# Nanobody substitutions against a Thermomonosporaceae ATP-binding protein

The target is an ATP-binding protein from the bacterial family Thermomonosporaceae.

Target sequence: MPAVLLAPESPPLVLEPSDQAPAKARCYLTERFHELGHDDDFVGRLVVTELVTNSYKHVGVGRIVVRVFPDGCKPLTVIEVEDEGTALPVVRDEDGDAESGRGLLLMTQMVHDWGVRRLGKDGKIVWARCAR

Starting nanobody: EVQLVESGGGLVKPGGSLRLSCAASGFTLSEYTAAWFRQAPGKEREFVSAIAMIGIITYADSVKGRFTISRDNAKNSLYLQMNSLRAEDTAVYYCAASEVYRSKKLLISDVDYWGQGTLVTVSS

Here is the predicted structure of the unmutated complex.
């Protein structure tokens, strides 16, 4: 029996939490956006910087996995950042870290939508969908 | 066992108000996105409002300014204050809980737990 032909899948970027992680994620994002035919990666770079920064600063352990792939139904590109933390992103808040809250607010204004999917007690995925 | 139990439905005249309650047991509601959906006879279940685990609130356009969602963590309960009710608000209202947050409306496919529903009838 011939093997089932699977569509090529982009390899994820796997990162250790560190202050170098956002820069590595931006390089990966730029390469993925180029491969997907995007002319402009500004919103994508903003998204991945915010999400990876939240991950290494607020979780700080485990792995950070970044994926960039086209949405199956809409002309959108999905950016996912998975980590092993249970803490949810701070969106509106002023818990002493106004810069973190501002980044998520700006992201909210610039992406099609975003959200969080918990992976039980073992982590979460924060995702955003960008236009072209 | 996880349960969501709605109450507060009933018959109300157009322009009237109702307050729905949803008591959660078996889990801590504030750790989930808590939401209200509704289903009118012969129609698809639709999103009404949600309050995310971190407190962000979303409303469907059709209810903005008329409905107010709130949560009481001490009572592990979700509420929907419905004002200026219209005939088109007639539906079974469902409480829902999800491990998903969306910056826009929550999808039916996101929901992990549903209540049994409470009927709201707005008679013209």
């Amino acid at each position: 029996m011939p093997a089932v032909l699977l569509a090529p899948e982009s390899p994820p970027l796997v990162l250790e939490p560190s202050d170098q992680a956002p820069a590595k994620a931006r390089c990966y994002l730029t390469e993925r956006f180029h491969e997907l035919g995007h002319d402009d990666d500004f919103v994508g770079r903003l998204v991945v910087t915010e999400l990876v920064t939240n991950s290494y600063k607020h979780v700080g352990v485990g792995r950070i996995v970044v994926r960039v792939f086209p949405d199956g139904c809409k002309p959108l590109t999905v950016i996912e950042v998975e980590d092993e933390g249970t803490a949810l992103p701070v969106v509106r808040d002023e818990d002493g870290d106004a810069e973190s809250g501002r980044g998520l607010l700006l992201m909210t204004q610039m992406v099609h939508d975003w959200g969080v999917r918990r992976l039980g007690k073992d982590g979460k995925i924060v995702w955003a969908r960008c236009a072209r | 066992e996880v349960q969501l139990v709605e109450s507060g439905g009933g018959l109300v005249k157009p322009g009237g108000s109702l307050r729905l309650s949803c008591a959660a047991s078996g889990f801590t509601l504030s750790e989930y996105t808590a939401a209200w959906f509704r289903q009118a006879p012969g129609k698809e279940r639709e999103f009404v409002s949600a309050i995310a685990m971190i407190g962000i609130i979303t409303y469907a356009d059709s209810v903005k300014g008329r409905f107010t969602i709130s949560r009481d963590n001490a009572k592990n309960s979700l509420y929907l204050q419905m004002n200026s009710l219209r005939a088109e608000d007639t539906a079974v209202y469902y409480c829902a809980a999800s491990e998903v947050y969306r910056s826009k409306k929550l999808l039916i496919s996101d929901v992990d737990y549903w209540g049994q529903g409470t009927l709201v009838t707005v008679s013209s």

The site comprises the target's strand from His112 to Arg118, Trp127 on another strand, and the loop residues Leu88, Pro89 and Val91. The binder's CDR3 pairs with the first strand through backbone hydrogen bonds, CDR2 rests against the loop, and CDR1 reaches target Arg118. Numbering is sequential along each chain and follows no antibody scheme.

All structures and effects here come from a prediction model, and real binding may differ. Each mutant is built from and compared with the template, the best design up to that point.

## CDR3 along the target strand

Changing binder Leu107 to Arg is predicted to be damaging. The leucine has no consistent contact with the target, yet the mutant cannot be placed with confidence. The contacts do not explain why.

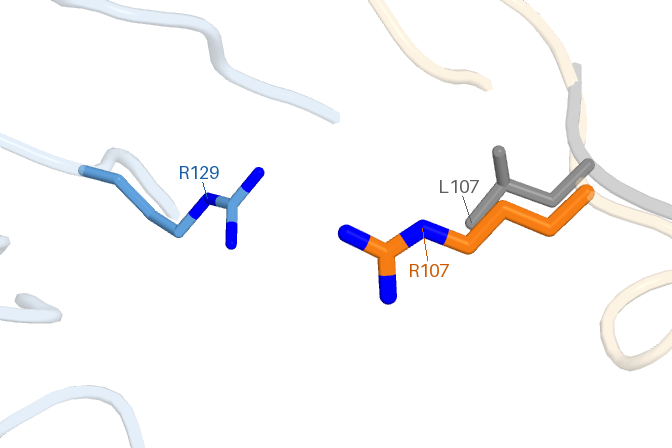
Binder Leu107 to Arg near target Arg129, with the old side chain in gray, the new one in orange and the target in blue. Throughout, dashed lines are the polar contacts of just the one model drawn; the discussion ignores those that don't recur across predictions.

Binder Arg102 to Ser is predicted to be highly damaging. The arginine lies against target Trp127, and without it no reliable pose emerges. Its long side chain probably contributes more through packing than it costs by sitting near the like charge of target Arg129.

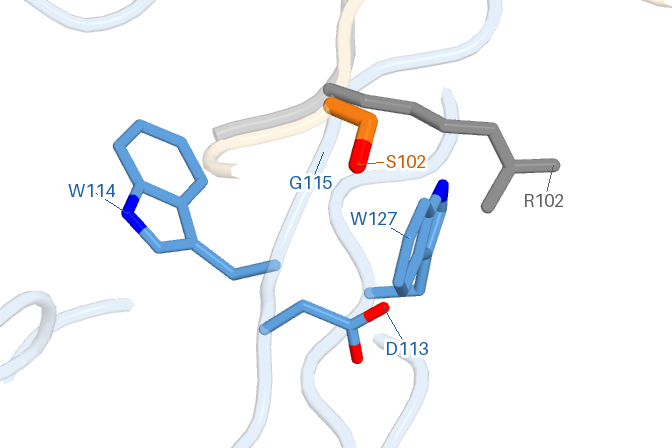
Binder Arg102 to Ser, with target Asp113, Trp114, Gly115 and Trp127.

A charge reversal, binder Lys104 to Asp, is predicted to be tolerated. Lysine hydrogen-bonds to the backbone of target His112 and leans on Asp113, while aspartate makes no lasting contact. Those interactions therefore seem to add little. The template keeps lysine.

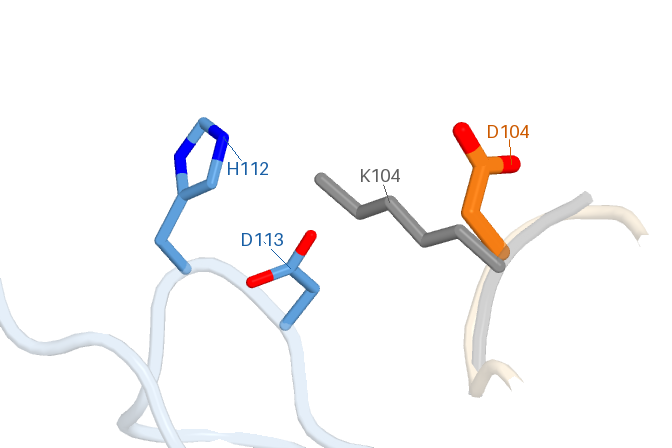
Binder Lys104 to Asp, with target His112 and Asp113.

The prediction for binder Tyr101 to Leu is damaging. Tyrosine covers target Trp114 and Val116 and forms a backbone hydrogen bond with the latter, whereas the mutant's pose is uncertain. Leucine is hydrophobic too, so the flat ring may be what this surface needs.

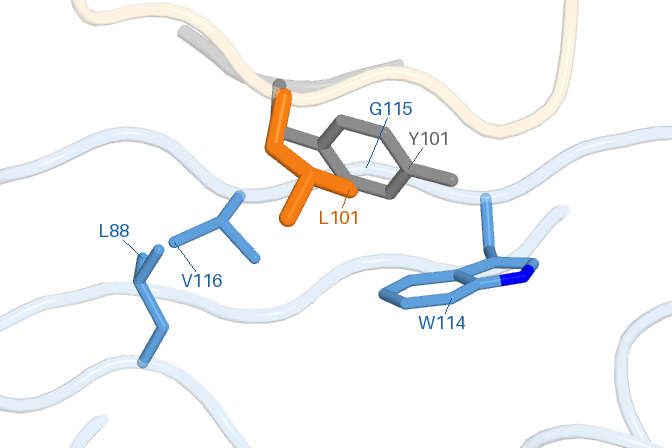
Binder Tyr101 to Leu, with target Leu88, Trp114, Gly115 and Val116.

## Around target Arg118

Together, binder Ala34 to Thr, Ile54 to Val and Glu99 to Leu are predicted to be tolerated. Position 34 has no steady target contact either way, Val54 still meets target Leu88, and Leu99 retains both the backbone bond and the packing with target Arg118. Salt bridges appear from binder Arg102 to target Asp113 and from binder Asp112 to target Arg117, but there is no net gain. The starting design remains the template.

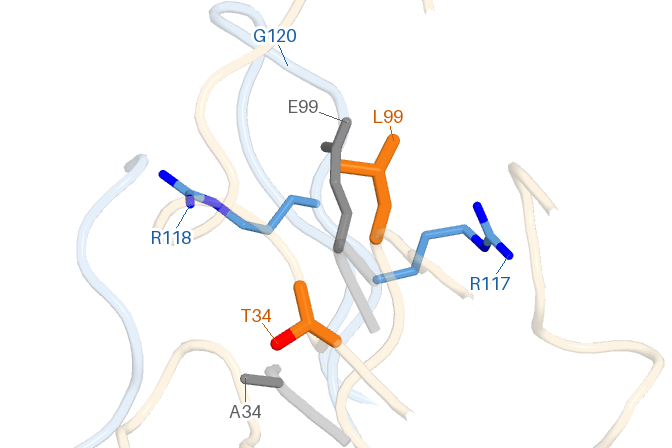
Binder Glu99 to Leu and Ala34 to Thr, with target Arg117, Arg118 and Gly120.

Binder Glu99 to Thr is predicted to be advantageous and enters the template. The backbone bond to target Arg118 persists while the packing against it disappears, so no added contact accounts for the gain. Threonine favors an extended backbone, which might help strand pairing.

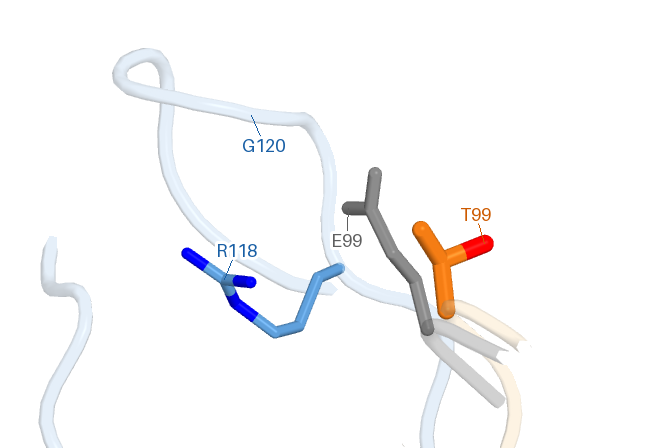
Binder Glu99 to Thr, with target Arg118 and Gly120.

Taking binder Thr99 to Leu is predicted to be tolerated, and threonine stays. Leucine holds the same backbone bond and restores packing on target Arg118 to no evident benefit. Since these two uncharged residues perform alike, removing glutamate may matter more than threonine's shape. If so, another substitution in the earlier triple mutant may have masked that benefit.

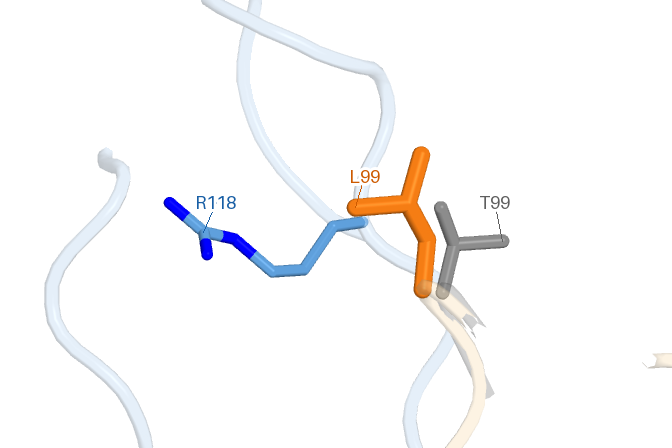
Binder Thr99 to Leu beside target Arg118.

## CDR2 and CDR3 over the hydrophobic patch

In CDR2, binder Met53 to Phe is predicted to be highly advantageous. Methionine touches target Leu88 and Arg118 in the current template, and phenylalanine keeps both while adding Val116. The broad, rigid ring plausibly fills the space between loop and strand better than a flexible chain. Phe53 is carried forward.

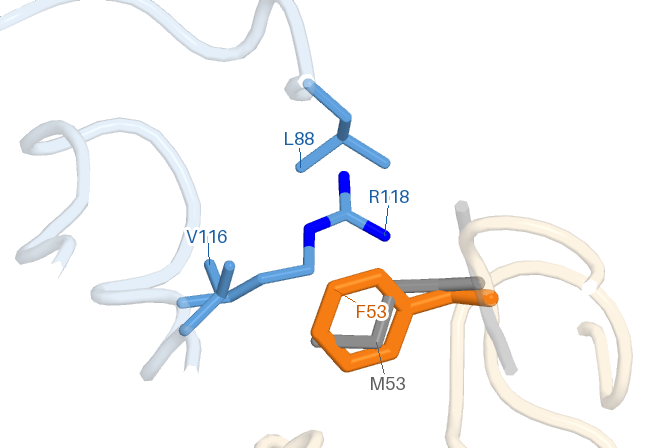
Binder Met53 to Phe, with target Leu88, Val116 and Arg118.

The mutant combining binder Glu31 to Asp, Phe53 to Val and Tyr101 to Phe is predicted to be severely damaging. Asp31 preserves the hydrogen bond to target Arg118, and Phe101 keeps tyrosine's contacts while adding target Gly115. Val53 stays on target Leu88 but gives up Val116 and Arg118, and both it and binder Ile54 now touch target Val90.

Binder Thr99 also loses its backbone bond to target Arg118, and binder Val100 comes off target Arg117. Removing the ring at 53 is a likely cause, although this mutant does not isolate it.

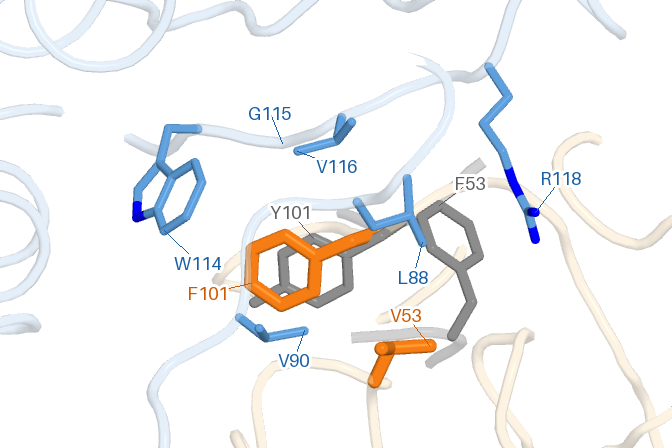
Binder Tyr101 to Phe and Phe53 to Val, with target Leu88, Val90, Trp114, Val116 and Arg118.

Binder Ile54 to Tyr, Thr99 to Trp and Ser103 to Trp are jointly predicted to be highly damaging. In the template, Ile54 meets target Leu88, Thr99 pairs with target Arg118, and Ser103 nestles against target Trp114, making two hydrogen bonds to its backbone. The mutant has no dependable pose. Three bulky rings may crowd the interface, but their separate effects are unknown.

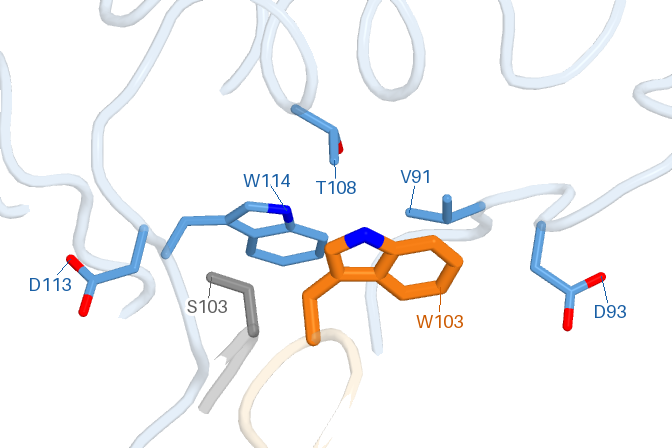
Binder Ser103 to Trp, with target Val91, Asp93, Thr108, Asp113 and Trp114.

On its own, binder Ile54 to Leu is predicted to be damaging. Isoleucine sits against target Leu88, while leucine only grazes Leu88, Pro89 and Arg92. The two are the same size, so the shifted branch point seems to fit less well in this template.

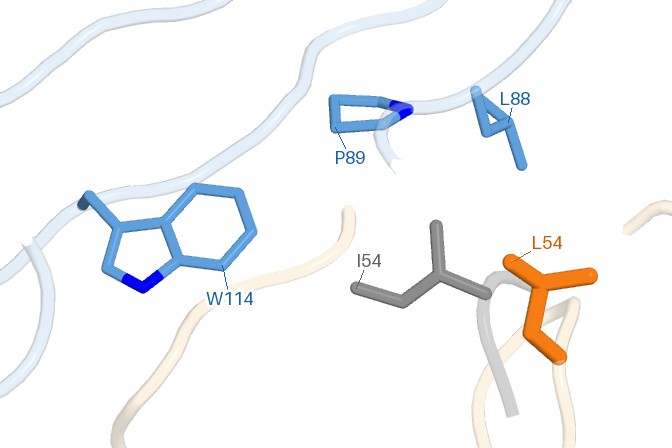
Binder Ile54 to Leu, with target Leu88, Pro89 and Trp114.

Combining binder Ala52 to Ser, Ile54 to Leu and Tyr101 to Phe is predicted to be advantageous, and all three join the template. Ser52, like alanine, has no stable target contact. Leu54 now spans target Leu88 and Trp114. Phe101 keeps the packing on target Trp114 and Val116 and the backbone bond to Val116, and adds Gly115, suggesting that tyrosine's hydroxyl is dispensable.

No single substitution can take the credit. Because Leu54 alone is damaging, its value appears to depend on the residues around it.

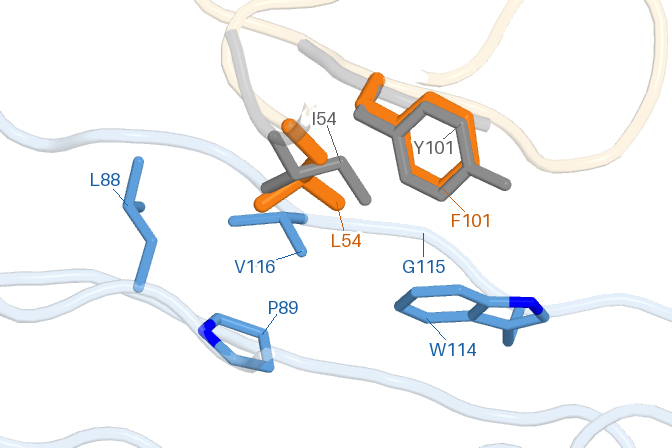
Binder Tyr101 to Phe and Ile54 to Leu, with target Leu88, Pro89, Trp114, Gly115 and Val116.

## Around target Trp114

For binder Ile56 to Trp, Phe101 to Asn and Lys104 to Arg, the predicted effect is severely damaging. The nanobody adopts a different pose. Position 56 moves from target Trp114 to Gln109, and position 104 lets go of target Asp113. Asn101 still touches target Trp114 but loses Gly115 and Val116, and its backbone bond shifts from Val116 to Trp114. This fits a need for a ring at 101, though the other substitutions may contribute.

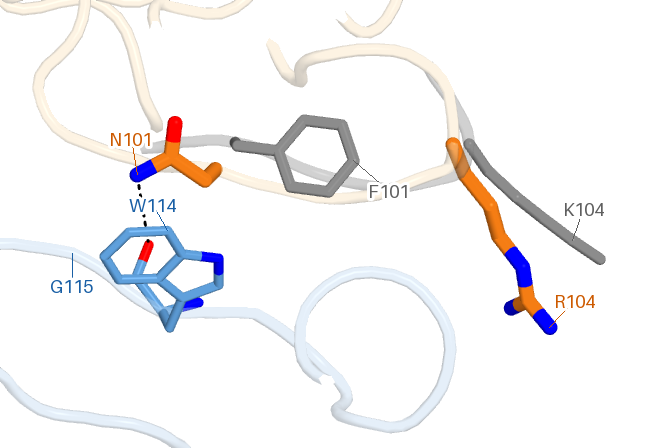
Binder Phe101 to Asn and Lys104 to Arg near target Trp114 and Gly115, with the template laid onto the mutant's pose.

In the current template, binder Arg102 to Ser is predicted to be damaging. Arginine's packing on target Trp127 gives way to glancing contacts with Trp114, Gly115 and Trp127. Binder Lys104 gains contact with target His112, but binder Phe101 no longer packs against target Val116. Arginine may thus both cover the tryptophan and help seat the neighboring ring.

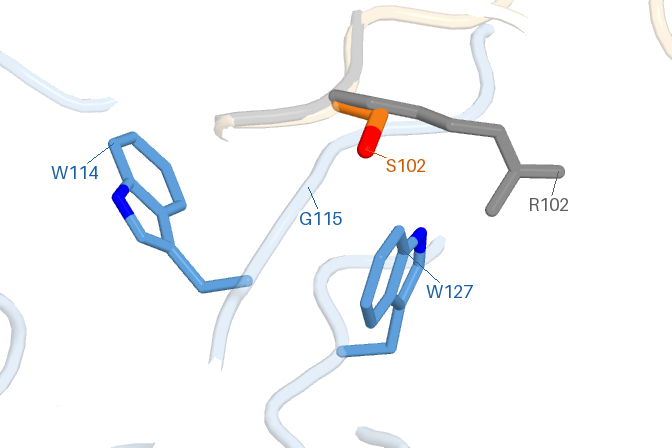
Binder Arg102 to Ser, with target Trp114, Gly115 and Trp127.

A mutant carrying binder Leu54 to Val, Phe101 to Arg and Ser103 to Asp is predicted to be highly damaging. All three template residues touch target Trp114, and after their replacement the nanobody cannot be reliably positioned. Charges at 101 and 103 would probably be costly to bury against hydrophobic side chains and a paired backbone, but the effects cannot be separated.

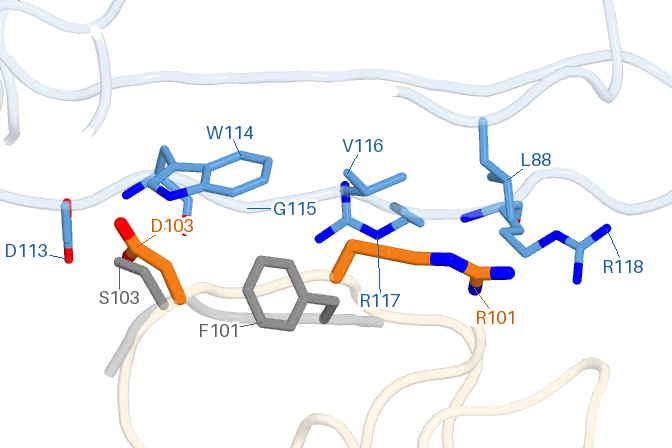
Binder Phe101 to Arg and Ser103 to Asp, laid onto the template's pose, with target Leu88 and Asp113 through Arg118.

Binder Leu54 to Val alone is predicted to be damaging. The shorter side chain leaves target Leu88 and Trp114 for Pro89, and its backbone bonds to that of target Val91. Binder Thr99 gains packing on target Arg118, while binder Val100 loses target Arg117. The new contacts apparently do not make up for the lost bridge between loop and strand.

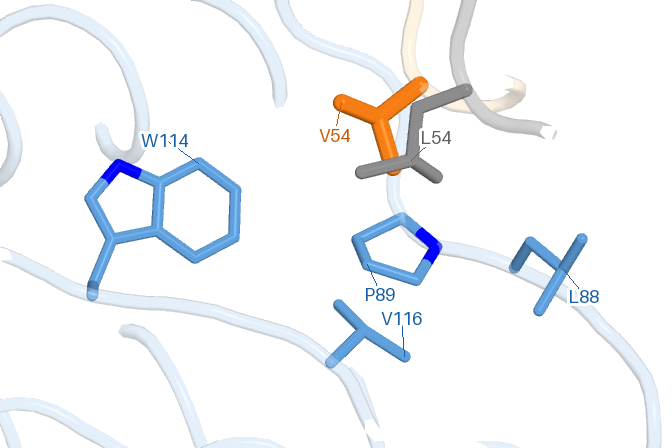
Binder Leu54 to Val, with target Leu88, Pro89, Trp114 and Val116.

## The whole interface

The best design carries binder Ala52 to Ser, Met53 to Phe, Ile54 to Leu, Glu99 to Thr and Tyr101 to Phe. Relative to the start, this set is predicted to be highly advantageous, and the interface is modelled with confidence.

Best design: EVQLVESGGGLVKPGGSLRLSCAASGFTLSEYTAAWFRQAPGKEREFVSAISFLGIITYADSVKGRFTISRDNAKNSLYLQMNSLRAEDTAVYYCAASTVFRSKKLLISDVDYWGQGTLVTVSS

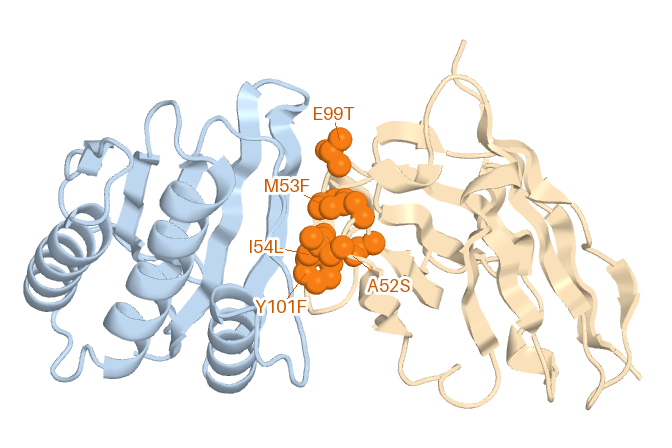
The whole complex, with the target in pale blue, the binder in pale orange and side chains that differ from the start as orange spheres.

The predictions favor a CDR3 that pairs backbone to backbone with the target strand, joining binder 99, 101 and 103 to target Arg118, Val116 and Trp114, respectively. They favor uncharged Thr or Leu at binder 99, an aromatic ring at 101, and Arg at 102 to cover target Trp127. A small, hydrogen-bonding Ser appears to suit binder 103, although its replacements occur only in combinations. Binder 104 accepts either Lys or Asp.

In CDR2, they favor hydrophobic side chains that link the target's loop to its strand. Binder Phe53 lies across target Leu88, Val116 and Arg118, and binder Ile56 rests on target Trp114. Binder 54 prefers Ile to Leu alongside Ala52 and Tyr101, while Leu serves well with Ser52 and Phe101.

The predictions disfavor losing the ring at binder 53 or 101, shortening Arg102 to Ser or Leu54 to Val, and placing Arg at 107. Bulk or charge at 103 is also suspect.